# Design review: a minibinder for a Pseudomonas HEAT repeat protein

Target, a HEAT repeat domain-containing protein from the Pseudomonas aeruginosa group: MRSVEKLTQYEPTPDVLSSVRSALSDTDELVRLVSAEALGDWKDLSSESLLDNLLKDPDWLVRGEAAISLEKIGSQKNNRNY

Starting binder, 77 residues: PSEVDRLFELLSALIERLEASLRSGRRSGRELRRELAQGVIVSIVLAPRVAGDPEKRRRVAEMRERLRSLGRRIRRQ

Backbone model:
């Protein structure tokens, strides 16, 4: 079993989700960027309002990723709710 | 090995592979950003698990700085 492939399939426990949600307000823009991407990929509905706040982030890449992640989360909601 | 030790080994391998990929120029920016993201997530998961160990906290901080440097290089491409 390849160790790197196992980590790419790392499933978010409640503890991991909490840590990544908190990382959305990190002082490092790379941390904010990656956290936004992960929450979108995991389609974490609970982070939607936090991601919405990132649409006004000072870093333009963070703003773009927040929008992409919100679209991913909205796509999941649309498939279920509509 | 402990879960913390395993996570440190994985993070080291991810960073080393990213550094090698940037030297060779063989990987796409999208692939590099995806691997960088995995490294950053591992560091975020590690942080609370080593909060009580100053040496391991320093090690995580050092590895996070390497990731930040790699991120700047990847974004320039």
């Amino acid at each position: 079993m390849r160790s790197v492939e196992k980590l790419t399939q790392y499933e978010p426990t409640p503890d991991v989700l909490s840590s990544v949600r908190s990382a959305l307000s990190d002082t490092d823009e790379l941390v904010r960027l990656v956290s936004a991407e992960a929450l979108g990929d995991w389609k974490d509905l609970s982070s939607e309002s936090l991601l919405d706040n990132l649409l006004k982030d000072p870093d333009w890449l963070v703003r773009g990723e927040a929008a992409i992640s919100l679209e991913k989360i909205g796509s999941q909601k649309n498939n279920r709710n509509y | 090995p402990s879960e913390v030790d395993r996570l440190f080994e994985l993070l080291s391998a991810l960073i080393e592979r990213l550094e090698a990929s940037l030297r060779s120029g063989r990987r796409s920016g999208r692939e590099l950003r995806r691997e960088l993201a995995q490294g950053v997530i591992v560091s975020i998961v590690l942080a609370p698990r080593v909060a009580g160990d100053p040496e391991k906290r320093r090690r995580v901080a050092e590895m996070r700085e390497r990731l930040r440097s790699l991120g700047r290089r990847i974004r320039r491409q």

## The site

The site is a largely helical, hydrophobic surface formed by target Val16, Val20, Ala23, Leu30, Val31 and Val34, with acidic residues around it. Binder helix 2 lays Ala37, Val40, Ile41 and Ile44 across this surface. Helix 3 brings Arg64, Arg68 and Arg75 alongside, and helix 1 reaches target Val4.

All structures here are modelled, and every effect on binding is computed from them rather than measured. Each candidate is built on the reference, the best design so far, and compared with it.

## Helix 2 and the acidic rim

R49Y is predicted to impair binding. Binder Arg49 only grazes target Asp15, but with tyrosine in its place the binder cannot be positioned reliably. Losing a positive charge near that carboxylate may matter, although so faint a contact is thin evidence.

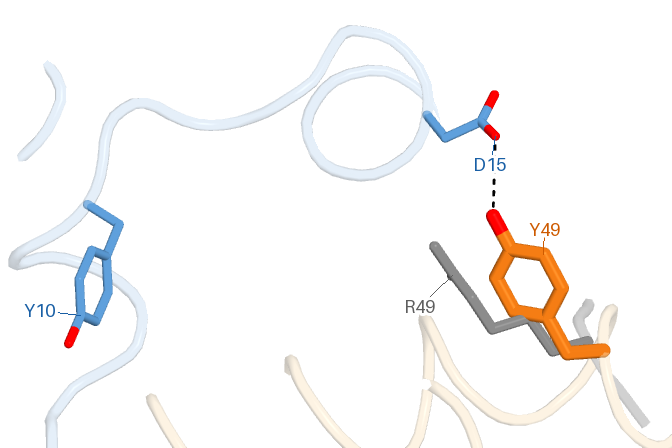
R49Y near target Tyr10 and Asp15, with the old side chain gray, the new one orange and target residues blue, as in all close-ups. Here and below, any dashes link polar atoms that lie close in one sampled model; a bond that most other predictions lack is treated as absent in the text.

With A37S, the modelled interaction gets stronger. Binder Ser37 keeps alanine's packing against target Val34 and adds a hydrogen bond to target Glu37. A small hydroxyl side chain seems well suited to this boundary between hydrophobic surface and charged rim. This candidate becomes the reference.

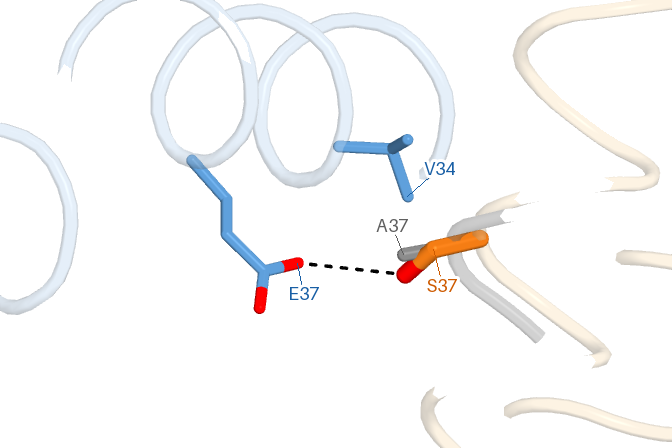
A37S beside target Val34 and Glu37.

## Helix 3 at target Asp28 and Leu30

R68S+G71Y is computed to be favorable. Binder Arg68 rests against target Asp28, whereas serine only brushes Asp28 and Leu30. Binder Gly71 has no lasting contact, while tyrosine covers target Leu30 and Leu33. The added hydrophobic packing is a plausible contributor, but neither substitution is tested alone. Both are carried forward.

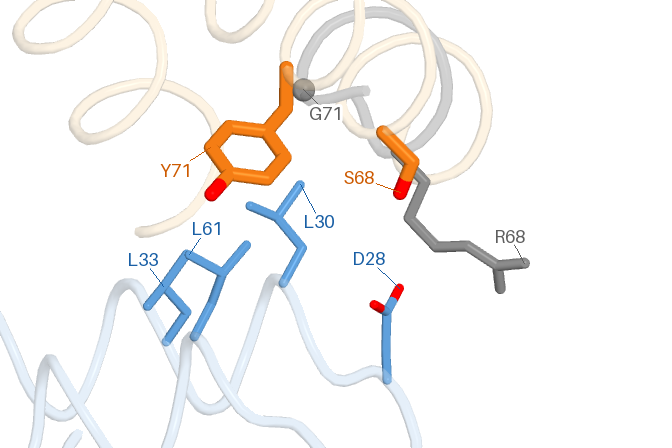
R68S+G71Y with target Asp28, Leu30, Leu33 and Leu61.

Computed binding goes down sharply with S68I. Isoleucine sits more fully against target Asp28 and Leu30 than serine does, but the binder shifts. Its Ile41 gains target Ala38, while its Arg33 loses a salt bridge to target Glu37. A branched hydrophobic group beside a carboxylate may fit only at a cost to the wider interface. Ser68 stays.

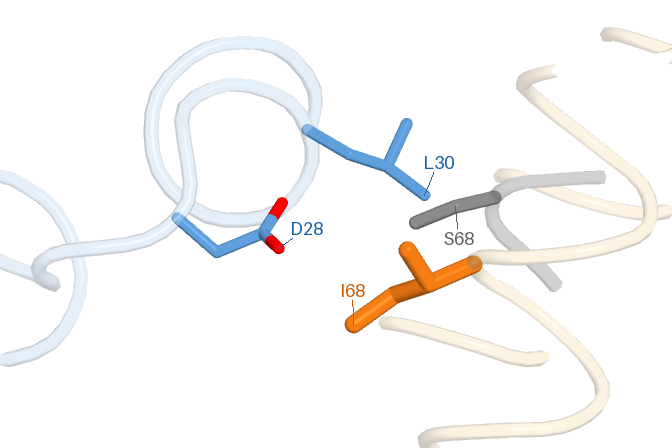
S68I next to target Asp28 and Leu30.

## The hydrophobic center and its borders

V45M reduces predicted binding. In the current reference, binder Val45 makes no persistent target contact, and the longer methionine merely skims target Val16. These contacts do not explain the loss, and valine is retained.

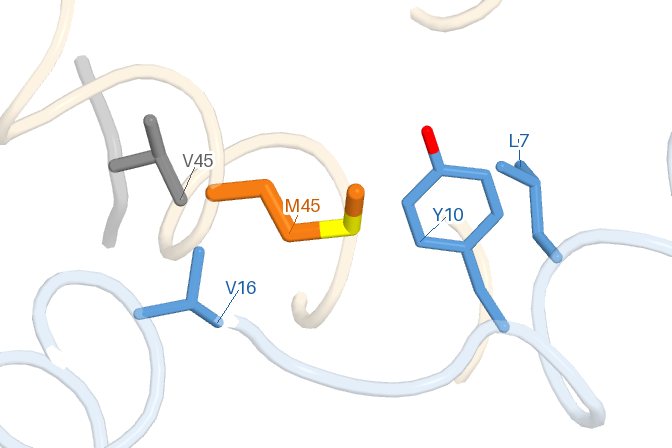
V45M with target Leu7, Tyr10 and Val16.

The modelled interaction gets weaker with Q38S+R64I. Binder Gln38 lies against target Thr8 and hydrogen bonds to it, which the shorter serine does not. Binder Arg64 forms a salt bridge with target Asp26 and leans on target Val31, while isoleucine has only glancing contact with target Asp28 and Val31. Either lost polar interaction could account for the result, and the pair is dropped.

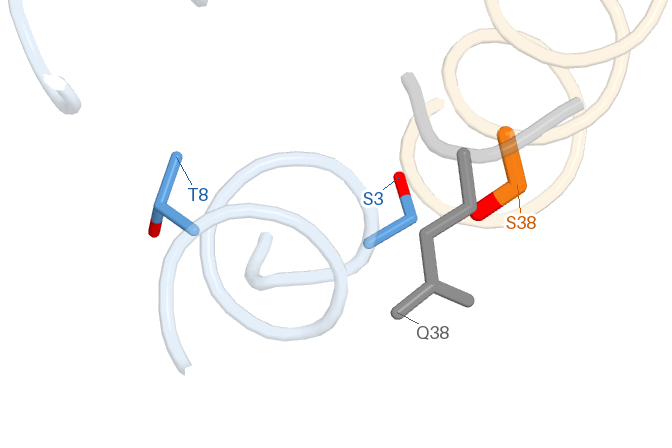
Q38S near target Ser3 and Thr8.

V40Y+L67H is computed to be highly unfavorable. Binder Val40 nestles among target Leu30, Val31 and Val34, with binder Leu67 at the fringe of Leu30. The candidate has no dependable docked arrangement, so its new contacts are unknown. Tyrosine may overfill the valine's space, and histidine may bring unwelcome polarity beside it.

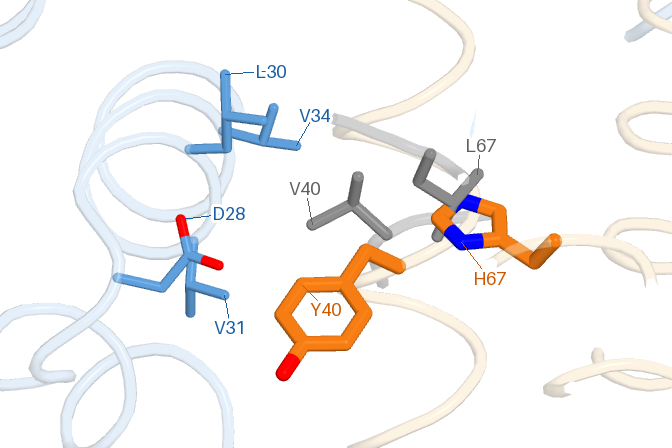
V40Y+L67H with target Asp28, Leu30, Val31 and Val34.

Predicted binding is also greatly reduced by I41W+V45Y. In the reference, binder Ile41 meets target Val34 and binder Val45 has no regular partner. With both aromatics present, the binder's placement becomes uncertain. Two large rings on successive turns could hold helix 2 away from the target, though their separate effects are unknown.

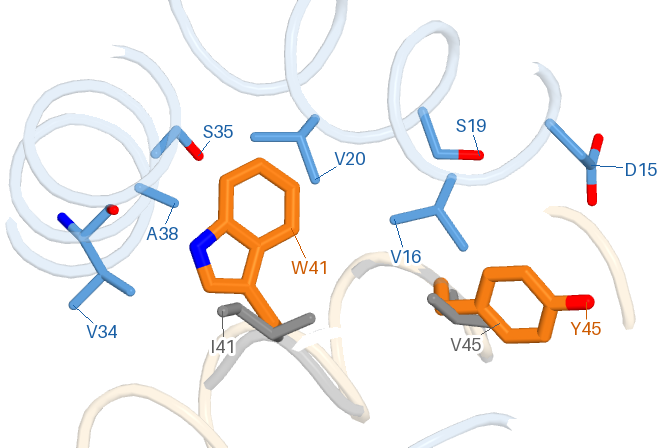
I41W+V45Y laid onto the earlier design's pose, with target Val16, Val20, Val34 and Ala38 among the residues drawn.

S37V+Y71M is predicted to impair binding. Binder Val37 still touches target Val34 but lacks the hydroxyl that bonds to target Glu37. Binder Met71 keeps target Leu30 and lets go of Leu33, and binder Val40 loses target Val31. The result fits a useful role for both serine and tyrosine without separating them, and both remain.

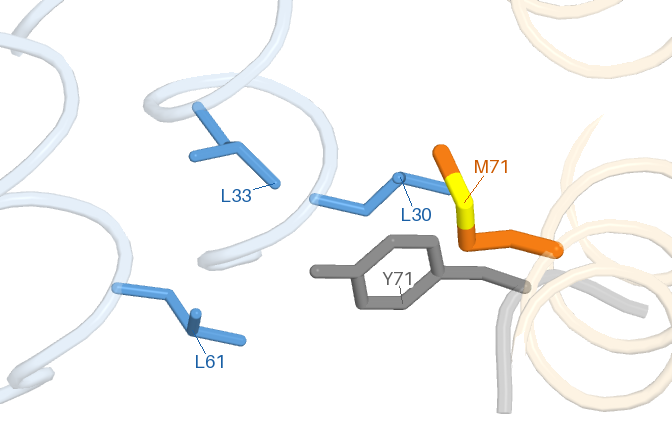
Y71M beside target Leu30, Leu33 and Leu61.

With V40W+L67I, computed binding goes down steeply. Binder Val40's fit against target Leu30, Val31 and Val34 gives way to a complex that cannot be modelled with confidence. Binder position 67 stays hydrophobic this time, so excess bulk at 40 is the simplest reading of both aromatic candidates there. An effect of replacing Leu67 cannot be excluded.

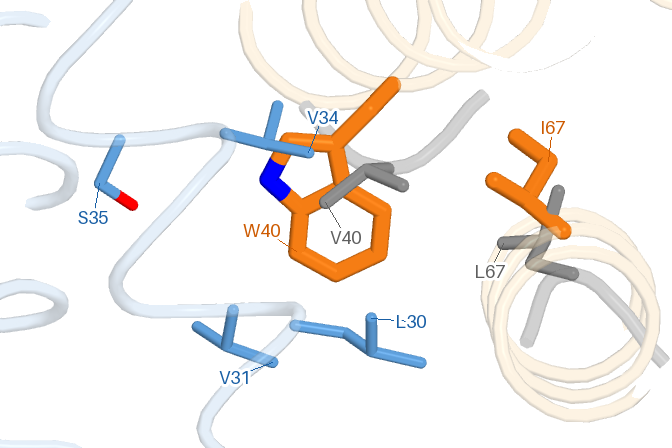
V40W+L67I with target Leu30, Val31, Val34 and Ser35.

L10Y+I44M makes the modelled interaction much weaker. Binder Tyr10 engages target Val4 more than leucine does. Binder Ile44 sits among target Ser19, Val20, Ala23 and Val31, whereas methionine keeps Val20 and Ala23 and trades the others for Ser35. Binder Val40 also loses target Val31. Poorer central packing may outweigh any gain on helix 1, and the reference stands.

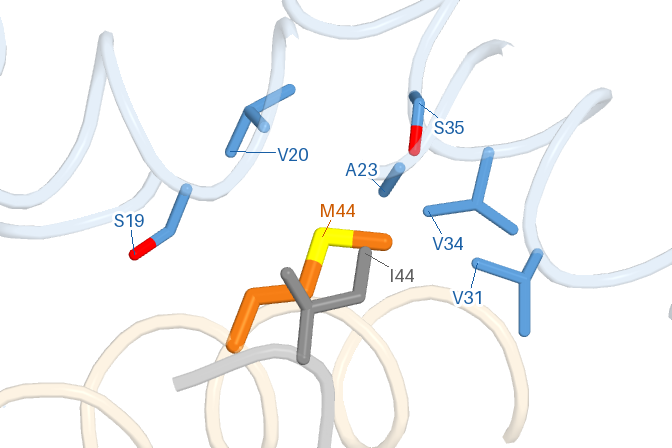
I44M among target Ser19, Val20, Ala23, Val31, Val34 and Ser35.

## Around target Asp15 and Asp28

G29R+R49K is predicted to improve binding. Neither glycine nor arginine at binder position 29 holds a target contact, and binder Lys49 lacks even arginine's light touch on target Asp15. The contacts leave the gain unexplained. A steadier helix or extra positive charge facing an acidic target might contribute. Both substitutions enter the reference.

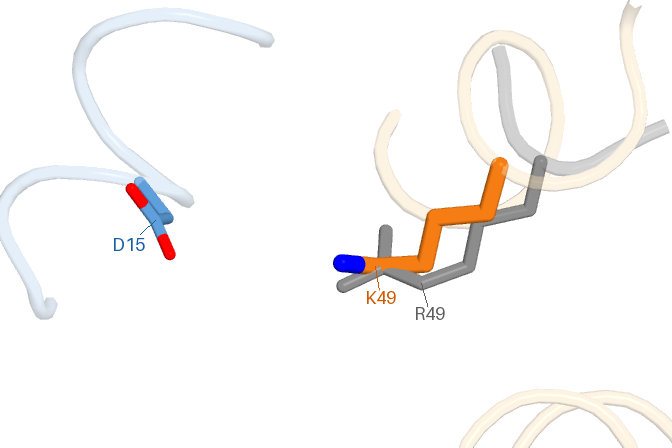
R49K near target Asp15.

Computed binding goes up with G39A+S68N. Binder Asn68 hydrogen bonds to target Asp28 and lies against Leu30, both of which serine scarcely reaches. Its amide offers the carboxylate a partner, as isoleucine could not. Binder position 39 has no lasting target contact before or after, though alanine may stabilize helix 2. The credit cannot be divided, and both are kept.

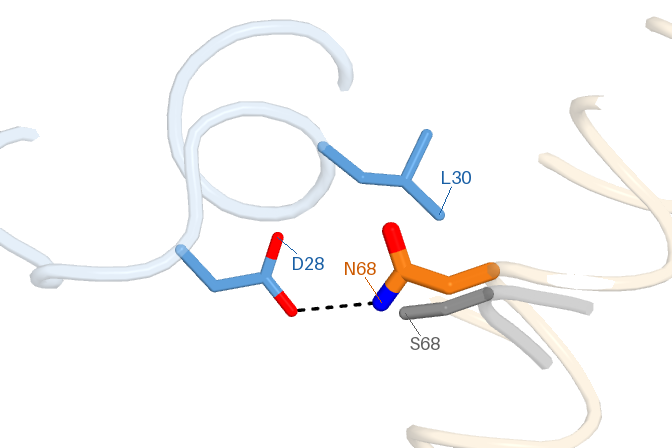
S68N beside target Asp28 and Leu30.

I44H+K49R is computed to be strongly unfavorable. In the updated reference, binder Lys49 forms a salt bridge with target Asp15, and binder Ile44 still occupies the patch around target Val20, Ala23 and Val31. The candidate yields no trustworthy placement. Since earlier references accommodate Arg49, burying a polar histidine is the likelier problem, although it is not isolated.

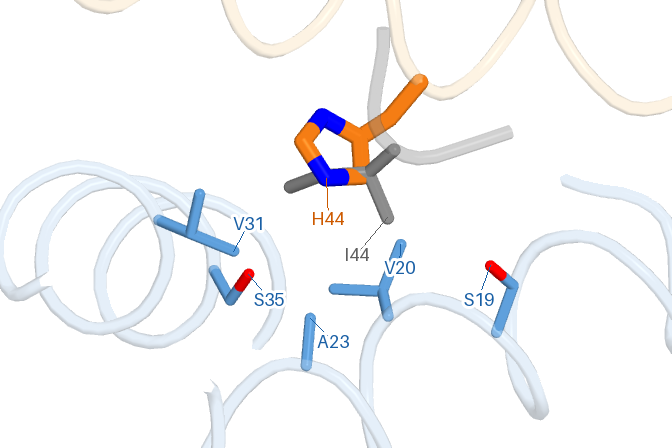
I44H among target Ser19, Val20, Ala23, Val31 and Ser35.

## The flanking helices and the center

R75L leaves predicted binding essentially unchanged. Binder Arg75 grazes target Trp60 and Leu61, and leucine grazes Leu33 and Leu61. Salt bridges appear from binder Arg33 to target Glu65 and from binder Arg76 to target Asp59. Meanwhile binder Arg64 loses target Asp26, binder Val40 loses target Val31, and binder Tyr71 exchanges target Leu33 for Glu29. These changes may offset one another, and Arg75 stays.

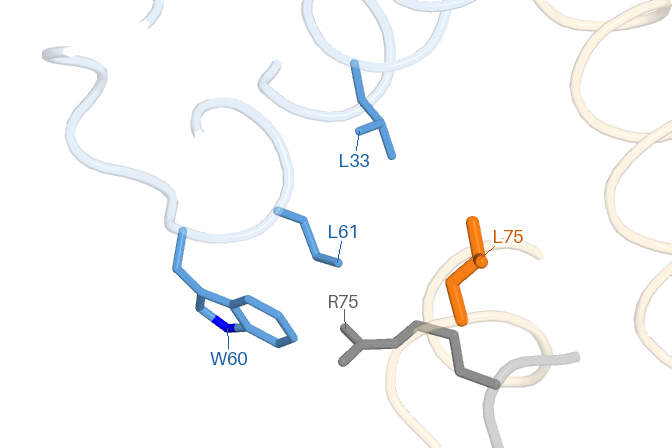
R75L with target Leu33, Trp60 and Leu61.

The modelled interaction gets far weaker with L7N+L36P. Binder Leu7 rests on target Val4, while asparagine only brushes target Tyr10. Proline gives up binder Leu36's marginal contact with target Leu30 and, lacking a backbone amide hydrogen, may distort helix 2. The binder moves, and its Arg34 gains a salt bridge to target Asp41. However, the bridges to target Glu37 and Asp26 break, and binder Val40 leaves target Val31. Either substitution could contribute.

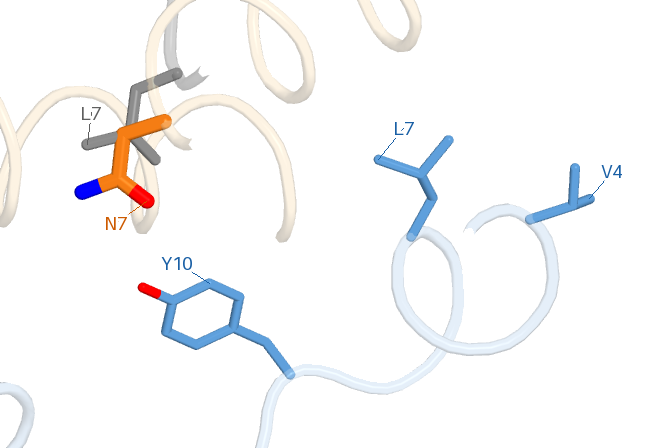
L7N near target Val4, Leu7 and Tyr10.

Predicted binding is about the same with R6M. Neither arginine nor methionine at this helix 1 position keeps a target contact, which fits the neutral result. The reference retains Arg6.

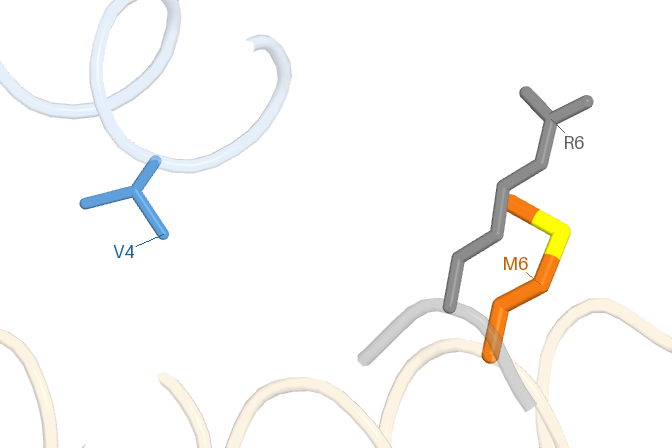
R6M with target Val4.

I44L+L67Q is predicted to impair binding severely. Binder Leu44 keeps target Ala23 and Val31 but misses Ser19 and Val20, while binder Gln67 skims target Leu30 much as leucine does. Binder Leu36 gains packing on target Leu30 as binder Asn68 loses it, and binder Arg64 gains a salt bridge to target Asp28 but leaves Val31. Even altered branching at 44 may spoil the fit, though polarity at 67 could also be responsible. Neither is adopted.

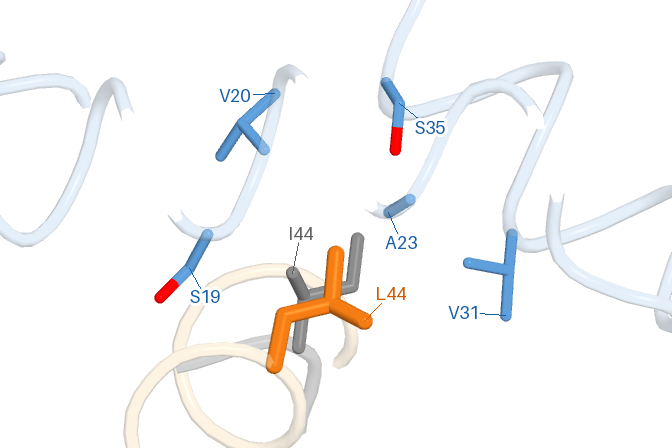
I44L among target Ser19, Val20, Ala23, Val31 and Ser35.

## The whole interface

The best design carries G29R+A37S+G39A+R49K+R68N+G71Y relative to the start. Its predicted binding is greatly improved, and its interface is modelled with confidence.

Final sequence: PSEVDRLFELLSALIERLEASLRSGRRSRRELRRELSQAVIVSIVLAPKVAGDPEKRRRVAEMRERLNSLYRRIRRQ

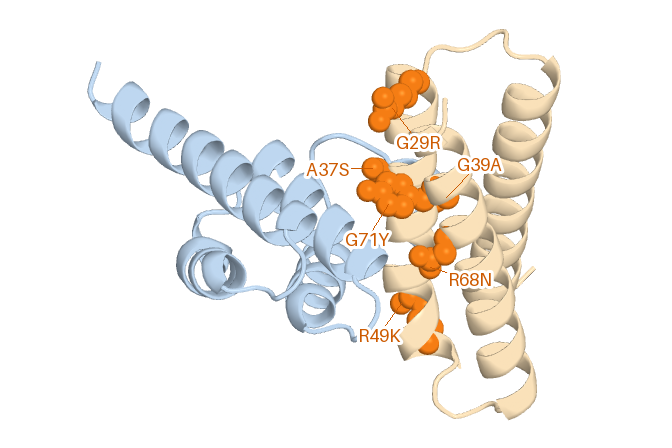
The final complex, with the target pale blue, the binder pale orange and side chains that differ from the start as orange spheres.

The predictions favor a compact, beta-branched hydrophobic face on binder helix 2. Val40 covers target Leu30, Val31 and Val34, and Ile44 fits target Ser19, Val20, Ala23 and Val31. Beside them, binder Ile41 meets target Val34, Ala38 and Trp42, and binder Val45 meets target Val16. On the flanks, the binder's aromatic Tyr71 spans target Leu30 and Leu33, while its Leu7 and Leu10 rest on target Val4.

At the acidic rim, the predictions favor hydrogen bond donors and positive charges. Binder Ser37 and Arg33 pair with target Glu37, binder Asn68 with target Asp28, binder Lys49 with target Asp15, and binder Arg64 with target Asp26.

They disfavor binder Ile68, Met45 and Tyr49, each tested alone. Paired substitutions also caution against aromatics at 40, 41 and 45, replacing Ile44 or Leu67, proline within helix 2, and removing the polar contacts at 37, 38 and 64. Extra local packing deserves suspicion when it shifts the binder or costs it these established contacts.